Scientist: The target is a group II intron maturase-specific domain-containing protein from Lysinibacillus.

Target sequence: MAGTFEEIAKRINQTTVGWINYYGIANMKAFIKETQGWLNHRLRQLILKRWKKPKTKYAKLRQYGIDHDDAMKIAYSRKGYWRLSRNEIIHRAITNEKLTKWGLKDITQLYELRYLRD

Starting nanobody, numbered sequentially: QVQLQESGGGLVQPGGSLRLSCAASGRLDDDYPMSWFRQAPGKEREFVATAFPDGGRRFYADSVQGRFTVSRDNAKNTVYLQMNSLKPEDTAVYYCAILQLDLSFRLSFYWGQGTQVTVSS

Co-folded model of the target and the binder:
Amino acid sequence: MAGTFEEIAKRINQTTVGWINYYGIANMKAFIKETQGWLNHRLRQLILKRWKKPKTKYAKLRQYGIDHDDAMKIAYSRKGYWRLSRNEIIHRAITNEKLTKWGLKDITQLYELRYLRD
Amino acid sequence: QVQLQESGGGLVQPGGSLRLSCAASGRLDDDYPMSWFRQAPGKEREFVATAFPDGGRRFYADSVQGRFTVSRDNAKNTVYLQMNSLKPEDTAVYYCAILQLDLSFRLSFYWGQGTQVTVSS
Repeated sequence: MAGTFEEIAKRINQTTVGWINYYGIANMKAFIKETQGWLNHRLRQLILKRWKKPKTKYAKLRQYGIDHDDAMKIAYSRKGYWRLSRNEIIHRAITNEKLTKWGLKDITQLYELRYLRD
Repeated sequence: QVQLQESGGGLVQPGGSLRLSCAASGRLDDDYPMSWFRQAPGKEREFVATAFPDGGRRFYADSVQGRFTVSRDNAKNTVYLQMNSLKPEDTAVYYCAILQLDLSFRLSFYWGQGTQVTVSS
């Protein structure tokens, strides 16, 4: 069972420091940007899946500021999690800023900390 | 758990070509980056290439840029490495790897068993 999102984010941040070691330094800025984009989308997908029932999805979307019509569209959609997580409505509900506020560190920051070694 | 199986390695002459495959199985969905690494005898494992999912970008080490092409078949959970203009310096064990964030929000990095590529006259 996953803990609070803050605890999840801490574990993700620690694991990221570990695996980034396997990638080279060449073109790391673009690679990190693409990796950050993938991670944020995957997190949205998993958060959406965690809500499970349409009523729960609707309630959470409303809590995150999504209007009734858009919340109903997503909550009762037959589309799979990956396709839904790319939906503009889901991006408005779970923004990059919210993920950061919840404790997810920028991969660029984690990469730079590894190289400072102090 | 996730299992990765590489295939397609072998012995090839300088200038030749090989196509490696890596099939992923187990507790997977289709949303994870797939990568190739290699390790020559006496050296550290080094990055070769990555393919991000769902039309995402592809990245290559400088030493293989323009000669190697990474691709993936999401229906088969398989990543490929087309290696052209092979040089003796490309001799190594080639490893497949994936970065997965699972339903329990656990971020994991999985390795395959490796496949030998030997470039020699």

Colleague: All structures and binding outcomes here are predictions from modeled complexes, not measurements.

Scientist: Asp54Tyr in the binder's CDR2: good idea or bad idea?

Colleague: Neither, really. Predicted binding holds steady. Tyrosine keeps contact with the target's Trp82 and trades a salt bridge to its Arg86 for packing, apparently an even exchange. The starting sequence remains the working design.

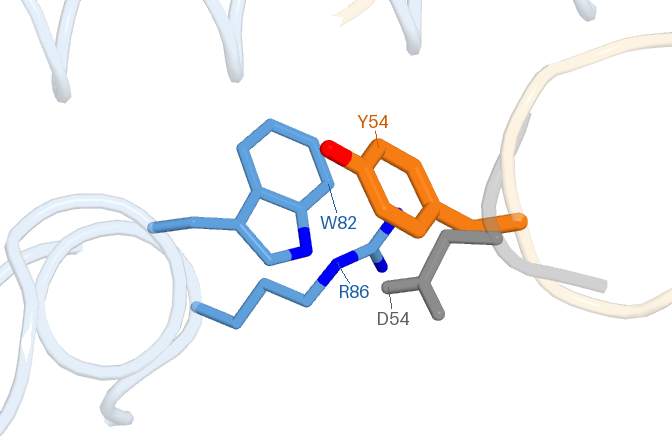
Asp54Tyr beside Trp82 and Arg86, with the old side chain gray, the new one orange and target residues blue. Throughout, dashed lines are the polar contacts of just the one model drawn; a bond that most other predictions lack is treated as absent in the text.

Scientist: Does binding survive Arg57Gly, also in CDR2?

Colleague: Yes, it is predicted to stay about level. Arginine rests against the target's Glu34 and makes a backbone hydrogen bond there, while glycine hardly reaches it. That contact seems dispensable here, but without a gain, Arg57 stays.

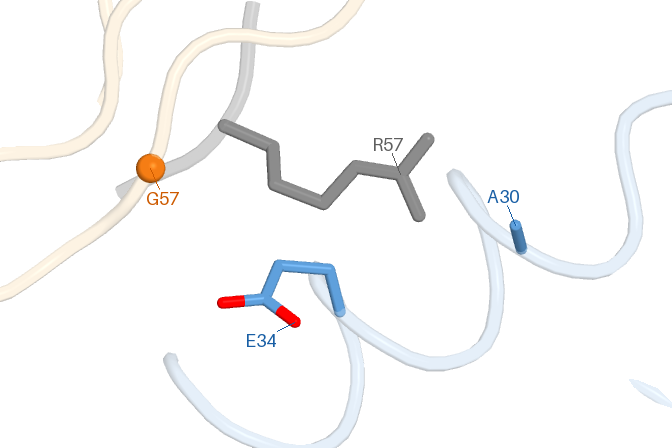
Arg57Gly near the target's Ala30 and Glu34.

Scientist: Rank Leu99Trp, in CDR3, against the working design.

Colleague: The variant is predicted to bind more strongly. Leucine touches the target's Trp19 and Trp38. Tryptophan keeps both and reaches Thr15 and Thr35 as the pose shifts, so its larger ring probably fills this aromatic patch better. The binder's framework residues Phe37 and Phe47 also meet the target's Phe31. This becomes the working design.

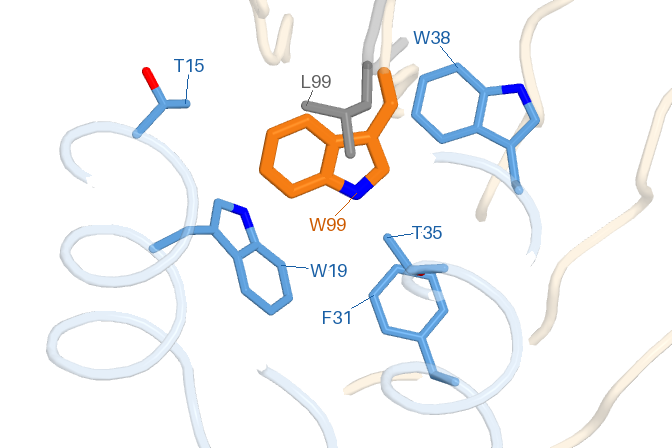
Leu99Trp among the target's Thr15, Trp19, Phe31, Thr35 and Trp38.

Scientist: With Trp99 in place, does Asp54Tyr make it bind better?

Colleague: No, worse in the model. Neither residue holds a steady target contact now, so local contacts don't explain it. The pose moves, costing the framework contacts with target Phe31 and a salt bridge from binder Asp30 to target Arg42. Asp54 stays.

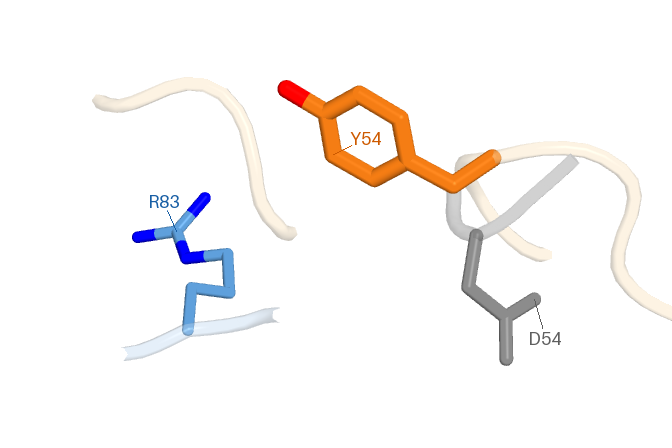
Asp54Tyr with the target's Arg83.

Scientist: Does Asp102Glu in CDR3 undermine what the working design does well?

Colleague: Yes, predicted binding weakens, so it is dropped. Both acids only graze the target's Leu46, which offers no explanation. Again the pose shifts, and the same Phe31 contacts and Arg42 salt bridge disappear.

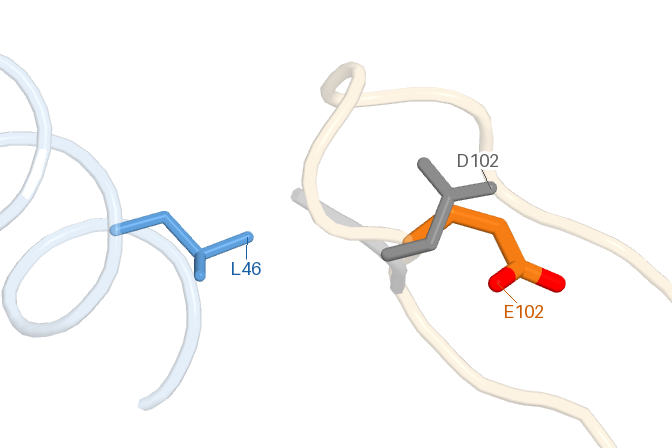
Asp102Glu near the target's Leu46.

Scientist: Does binding rise after Leu101Phe with Leu103Asp, both in CDR3?

Colleague: No, it is predicted to fall. Phe101 gains the target's Leu39 but loses Leu43 and a backbone hydrogen bond to Arg42. Asp103 replaces packing against the target's Lys49 with a salt bridge. Either substitution could be responsible, and both leucines stay.

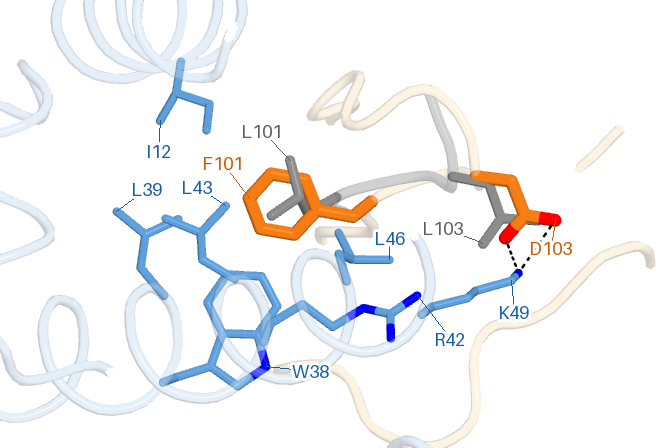
Leu101Phe and Leu103Asp with the target's Leu39, Arg42, Leu43 and Lys49.

Scientist: Phe105Ile in CDR3: good idea or bad?

Colleague: Bad idea; modeled binding drops. Phenylalanine spans the target's Ala2, Ile8, Leu43, Leu46, Ile47 and Arg50. Isoleucine retains only Ile8, Leu46 and Arg50, and is probably too small for this largely hydrophobic surface. Phe105 stays.

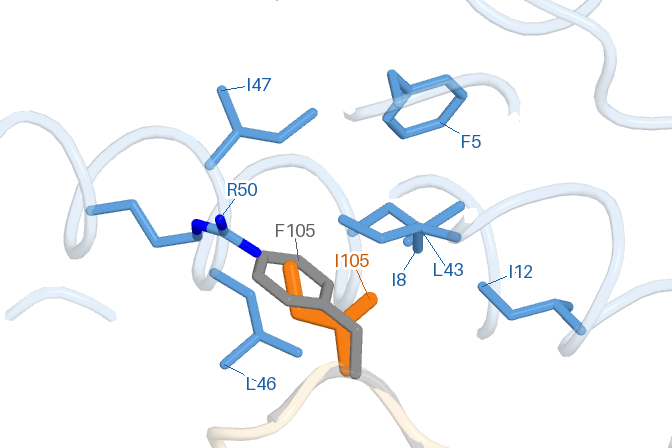
Phe105Ile among the target's Ile8, Leu43, Leu46, Ile47 and Arg50.

Scientist: Does binding survive Ser35Gly in CDR1 with Leu107Gly in CDR3?

Colleague: No, it weakens greatly in the prediction, and neither is kept. Ser35 has little contact to lose, but Leu107 lies against the target's Ile12, Thr15 and Trp38, where glycine merely brushes Thr15. That lost hydrophobic packing is the likelier cause, though it isn't tested alone.

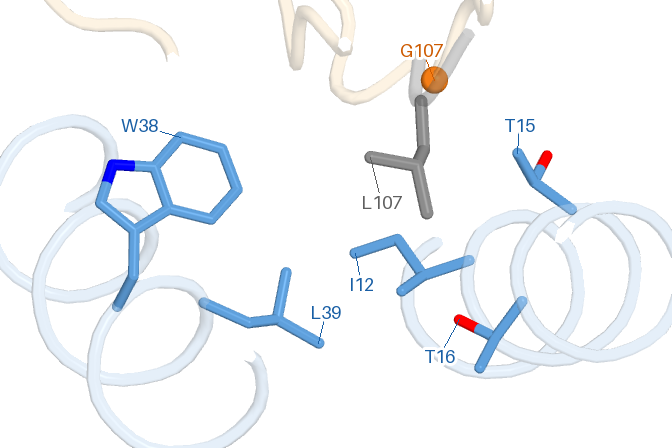
Leu107Gly near the target's Ile12, Thr15 and Trp38.

Scientist: Rank Leu103Glu plus Phe109Gln, both in CDR3, against the working design.

Colleague: The working design has the stronger predicted binding and stays. Glu103 adds a salt bridge to the target's Lys49, while Gln109 gives up packing with its Trp19 for a hydrogen bond to its Tyr23. Polar groups pay to shed water, so these bonds may not make up for the lost hydrophobic side chains.

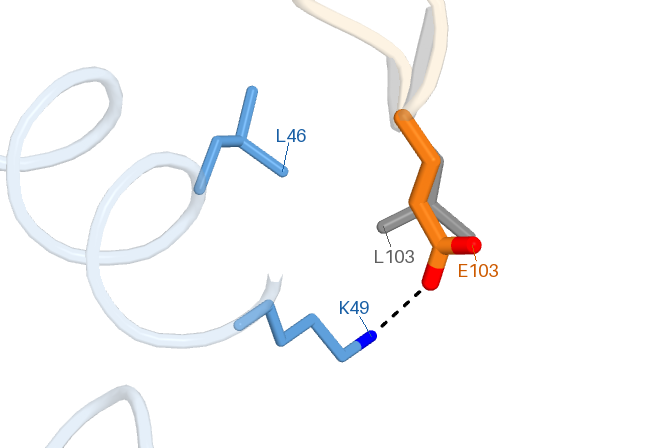
Leu103Glu beside the target's Leu46 and Lys49.

Scientist: Does it bind better with Phe105Pro?

Colleague: No, it is predicted to bind worse. Proline gains a backbone hydrogen bond to the target's Arg11, but of phenylalanine's partners it keeps only Ile8, and the pose shifts. Like isoleucine, it probably covers too little surface, so it is set aside.

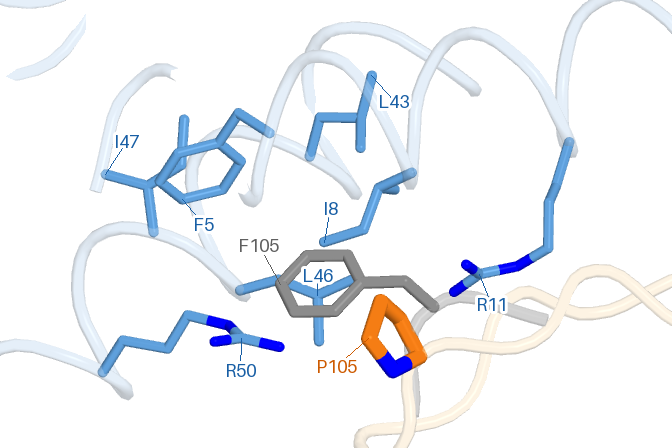
Phe105Pro with the target's Ile8, Arg11, Leu43 and Leu46.

Scientist: Does Leu101Ile with Ser104Gly, in CDR3, undermine the working design?

Colleague: Yes, predicted binding declines. Ile101 loses the target's Ile12 and Leu43, while Gly104 gains a backbone hydrogen bond to its Arg11 in a shifted pose. Leucine's branching may fit better than isoleucine's, but the two effects can't be separated. Neither carries forward.

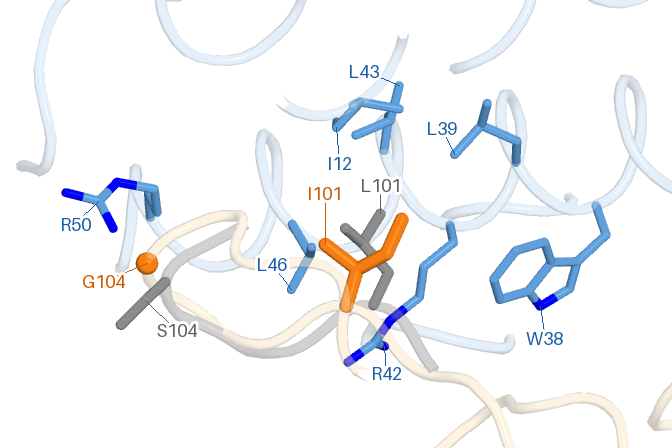
Leu101Ile and Ser104Gly with the target's Ile12, Trp38, Arg42 and Leu43.

Scientist: Does binding rise after Asp54Tyr together with Phe59Leu in CDR2?

Colleague: Yes, it is predicted to rise, and both join the working design. Tyr54 now reaches the target's Trp38 and His41, where aspartate had no steady contact. Leu59 meets the target's Ala30 and Phe31 as well as Glu34, phenylalanine's only partner. Since Asp54Tyr alone does worse on this background, the benefit seems to need Leu59, by itself or in combination.

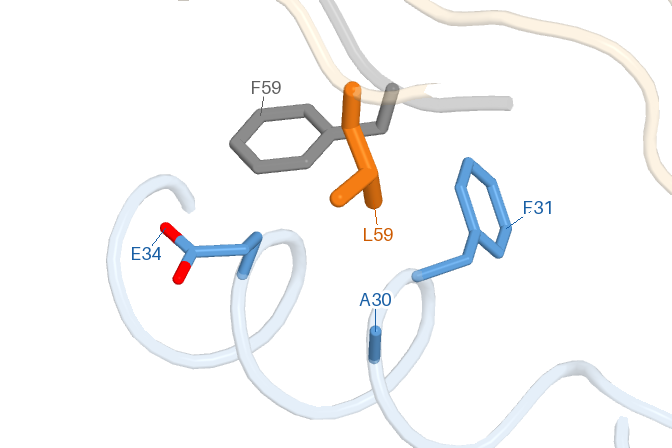
Phe59Leu against the target's Ala30, Phe31 and Glu34.

Scientist: Leu59Lys with Phe109Gln: good idea or bad?

Colleague: Bad idea; predicted affinity drops, and neither is kept. Lys59 loses the target's Ala30 and Phe31 and forms no salt bridge with Glu34. Gln109 still touches the target's Trp19 and hydrogen bonds to it. Both variants containing Gln109 do worse, hinting that a ring suits this spot, though each includes another substitution.

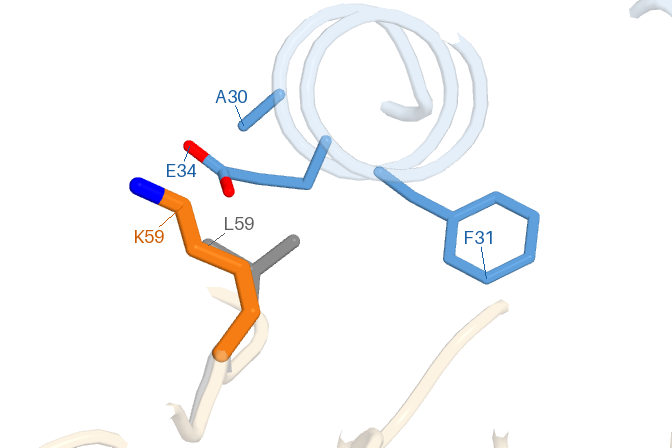
Leu59Lys near the target's Ala30, Phe31 and Glu34.

Scientist: Does binding survive Ser35Thr in CDR1?

Colleague: Yes, essentially unchanged in the model. Threonine's extra methyl group firms up a glancing contact with the target's Phe31, apparently too little to matter. Ser35 stays.

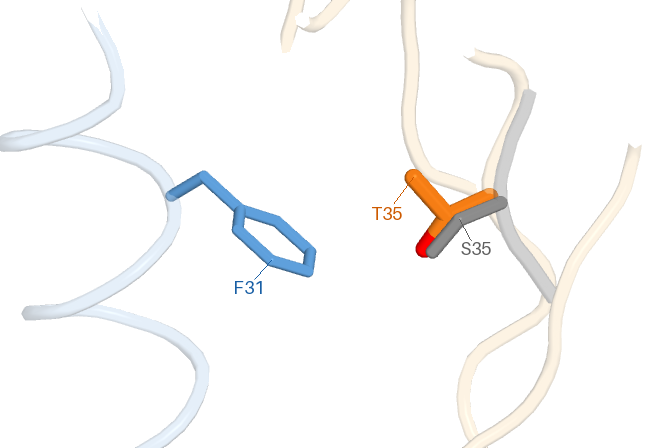
Ser35Thr beside the target's Phe31.

Scientist: Rank Phe52Lys in CDR2 plus Phe105Trp against the working design.

Colleague: The variant comes out stronger in the prediction and becomes the working design. Lys52 trades packing against the target's Glu34 and Trp38 for a salt bridge to Glu34, despite the like charge of target Arg86 nearby. Trp105 keeps the target's Ile8, Leu43 and Leu46 and adds Arg42, while losing Ala2, Ile47 and Arg50. The binder's Asp31 also gains hydrogen bonds to target His41, Arg42 and Gln45. Neither substitution can take sole credit.

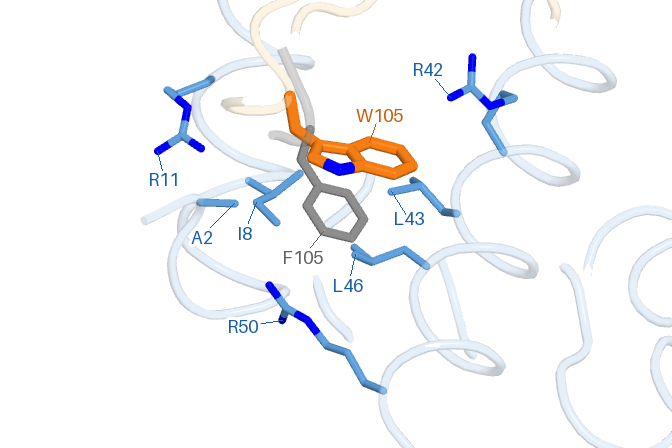
Phe105Trp among the target's Ile8, Arg42, Leu43 and Leu46.

Scientist: Does it bind better with Lys52Thr and Phe109Val?

Colleague: No, worse by prediction. Thr52 touches the target's Glu34 but cannot form the salt bridge. Val109 keeps the target's Trp19 but loses Phe31, which the ring now reaches. Either loss could matter, and Lys52 and Phe109 stay.

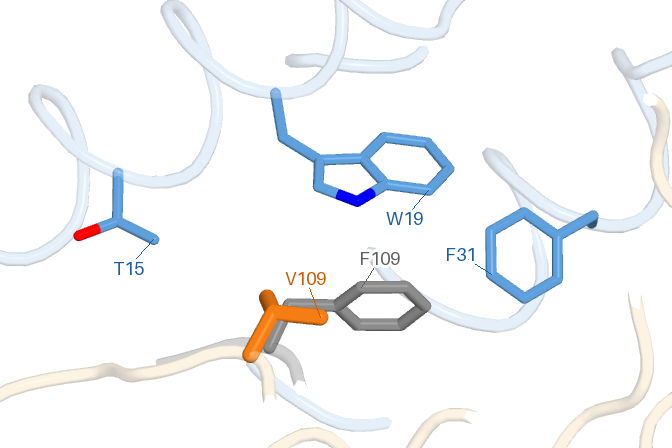
Phe109Val near the target's Thr15, Trp19 and Phe31.

Scientist: Does the reversion Trp99Leu undermine the working design?

Colleague: Yes, predicted binding falls sharply. Leucine still touches the target's Thr35 and Trp38, but loses Trp19, Phe31 and a hydrogen bond to Thr35. This single substitution supports the inference that the large ring matters, and Trp99 stays.

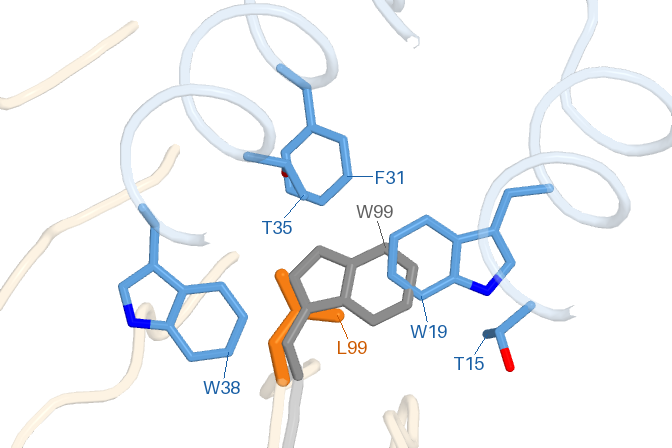
Trp99Leu among the target's Trp19, Phe31, Thr35 and Trp38.

Scientist: Does binding rise after Asp31Glu with Pro33Gly in CDR1?

Colleague: No, it is predicted to fall steeply. Glu31 gains a salt bridge to the target's Arg86 but loses Trp82 and a backbone hydrogen bond to Arg42. Gly33 gives up most of proline's contact with target Trp38 and may loosen the loop. Either could contribute, and neither is kept.

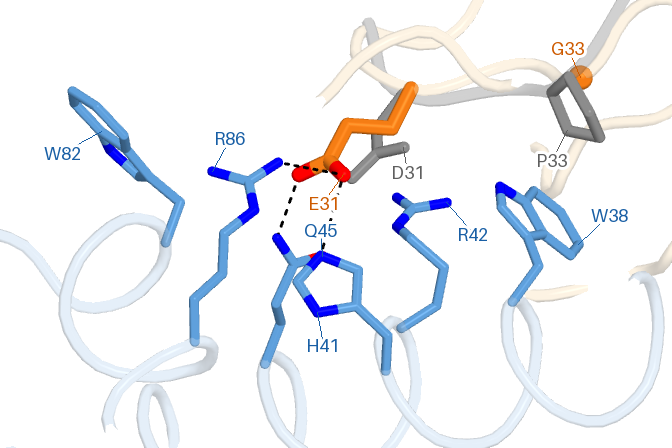
Asp31Glu and Pro33Gly with the target's Trp38, Arg42, Trp82 and Arg86.

Scientist: Which design is best overall?

Colleague: The one carrying Phe52Lys, Asp54Tyr, Phe59Leu, Leu99Trp and Phe105Trp. It is predicted to bind far better than the start, with a confidently modeled interface.

Its sequence is: QVQLQESGGGLVQPGGSLRLSCAASGRLDDDYPMSWFRQAPGKEREFVATAKPYGGRRLYADSVQGRFTVSRDNAKNTVYLQMNSLKPEDTAVYYCAIWQLDLSWRLSFYWGQGTQVTVSS

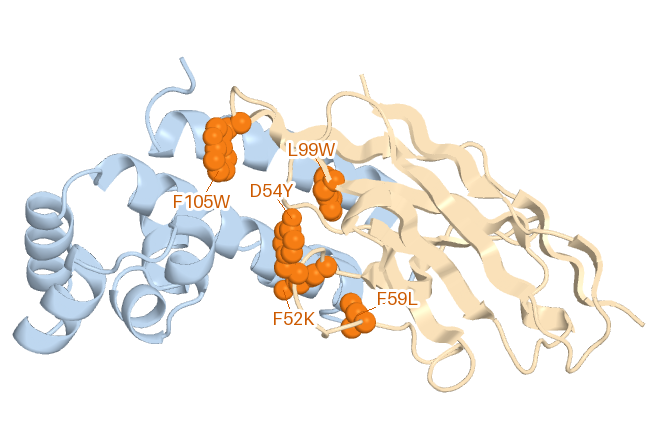
The final complex, with the target pale blue, the binder pale orange and side chains that differ from the start as orange spheres.

Scientist: So what does this target want from a binder?

Colleague: The predictions favor large hydrophobic side chains from CDR3 against its helices. The clearest case is tryptophan at binder position 99, contacting target Trp19, Phe31, Thr35 and Trp38. Next is a large aromatic at 105, covering target Ile8, Leu43 and Leu46.

Paired substitutions give less certain support for leucine at 101 and 107, near target Ile12 and Trp38, and phenylalanine at 109, by target Trp19. The same caution applies to CDR2's Lys52 opposite target Glu34, and to Tyr54 accompanied by Leu59. In CDR1, the predictions favor keeping Asp31, which hydrogen bonds around target His41 and Gln45, together with Pro33.

They argue against shrinking the hydrophobic anchors, or assuming that an added salt bridge or hydrogen bond will pay for lost packing.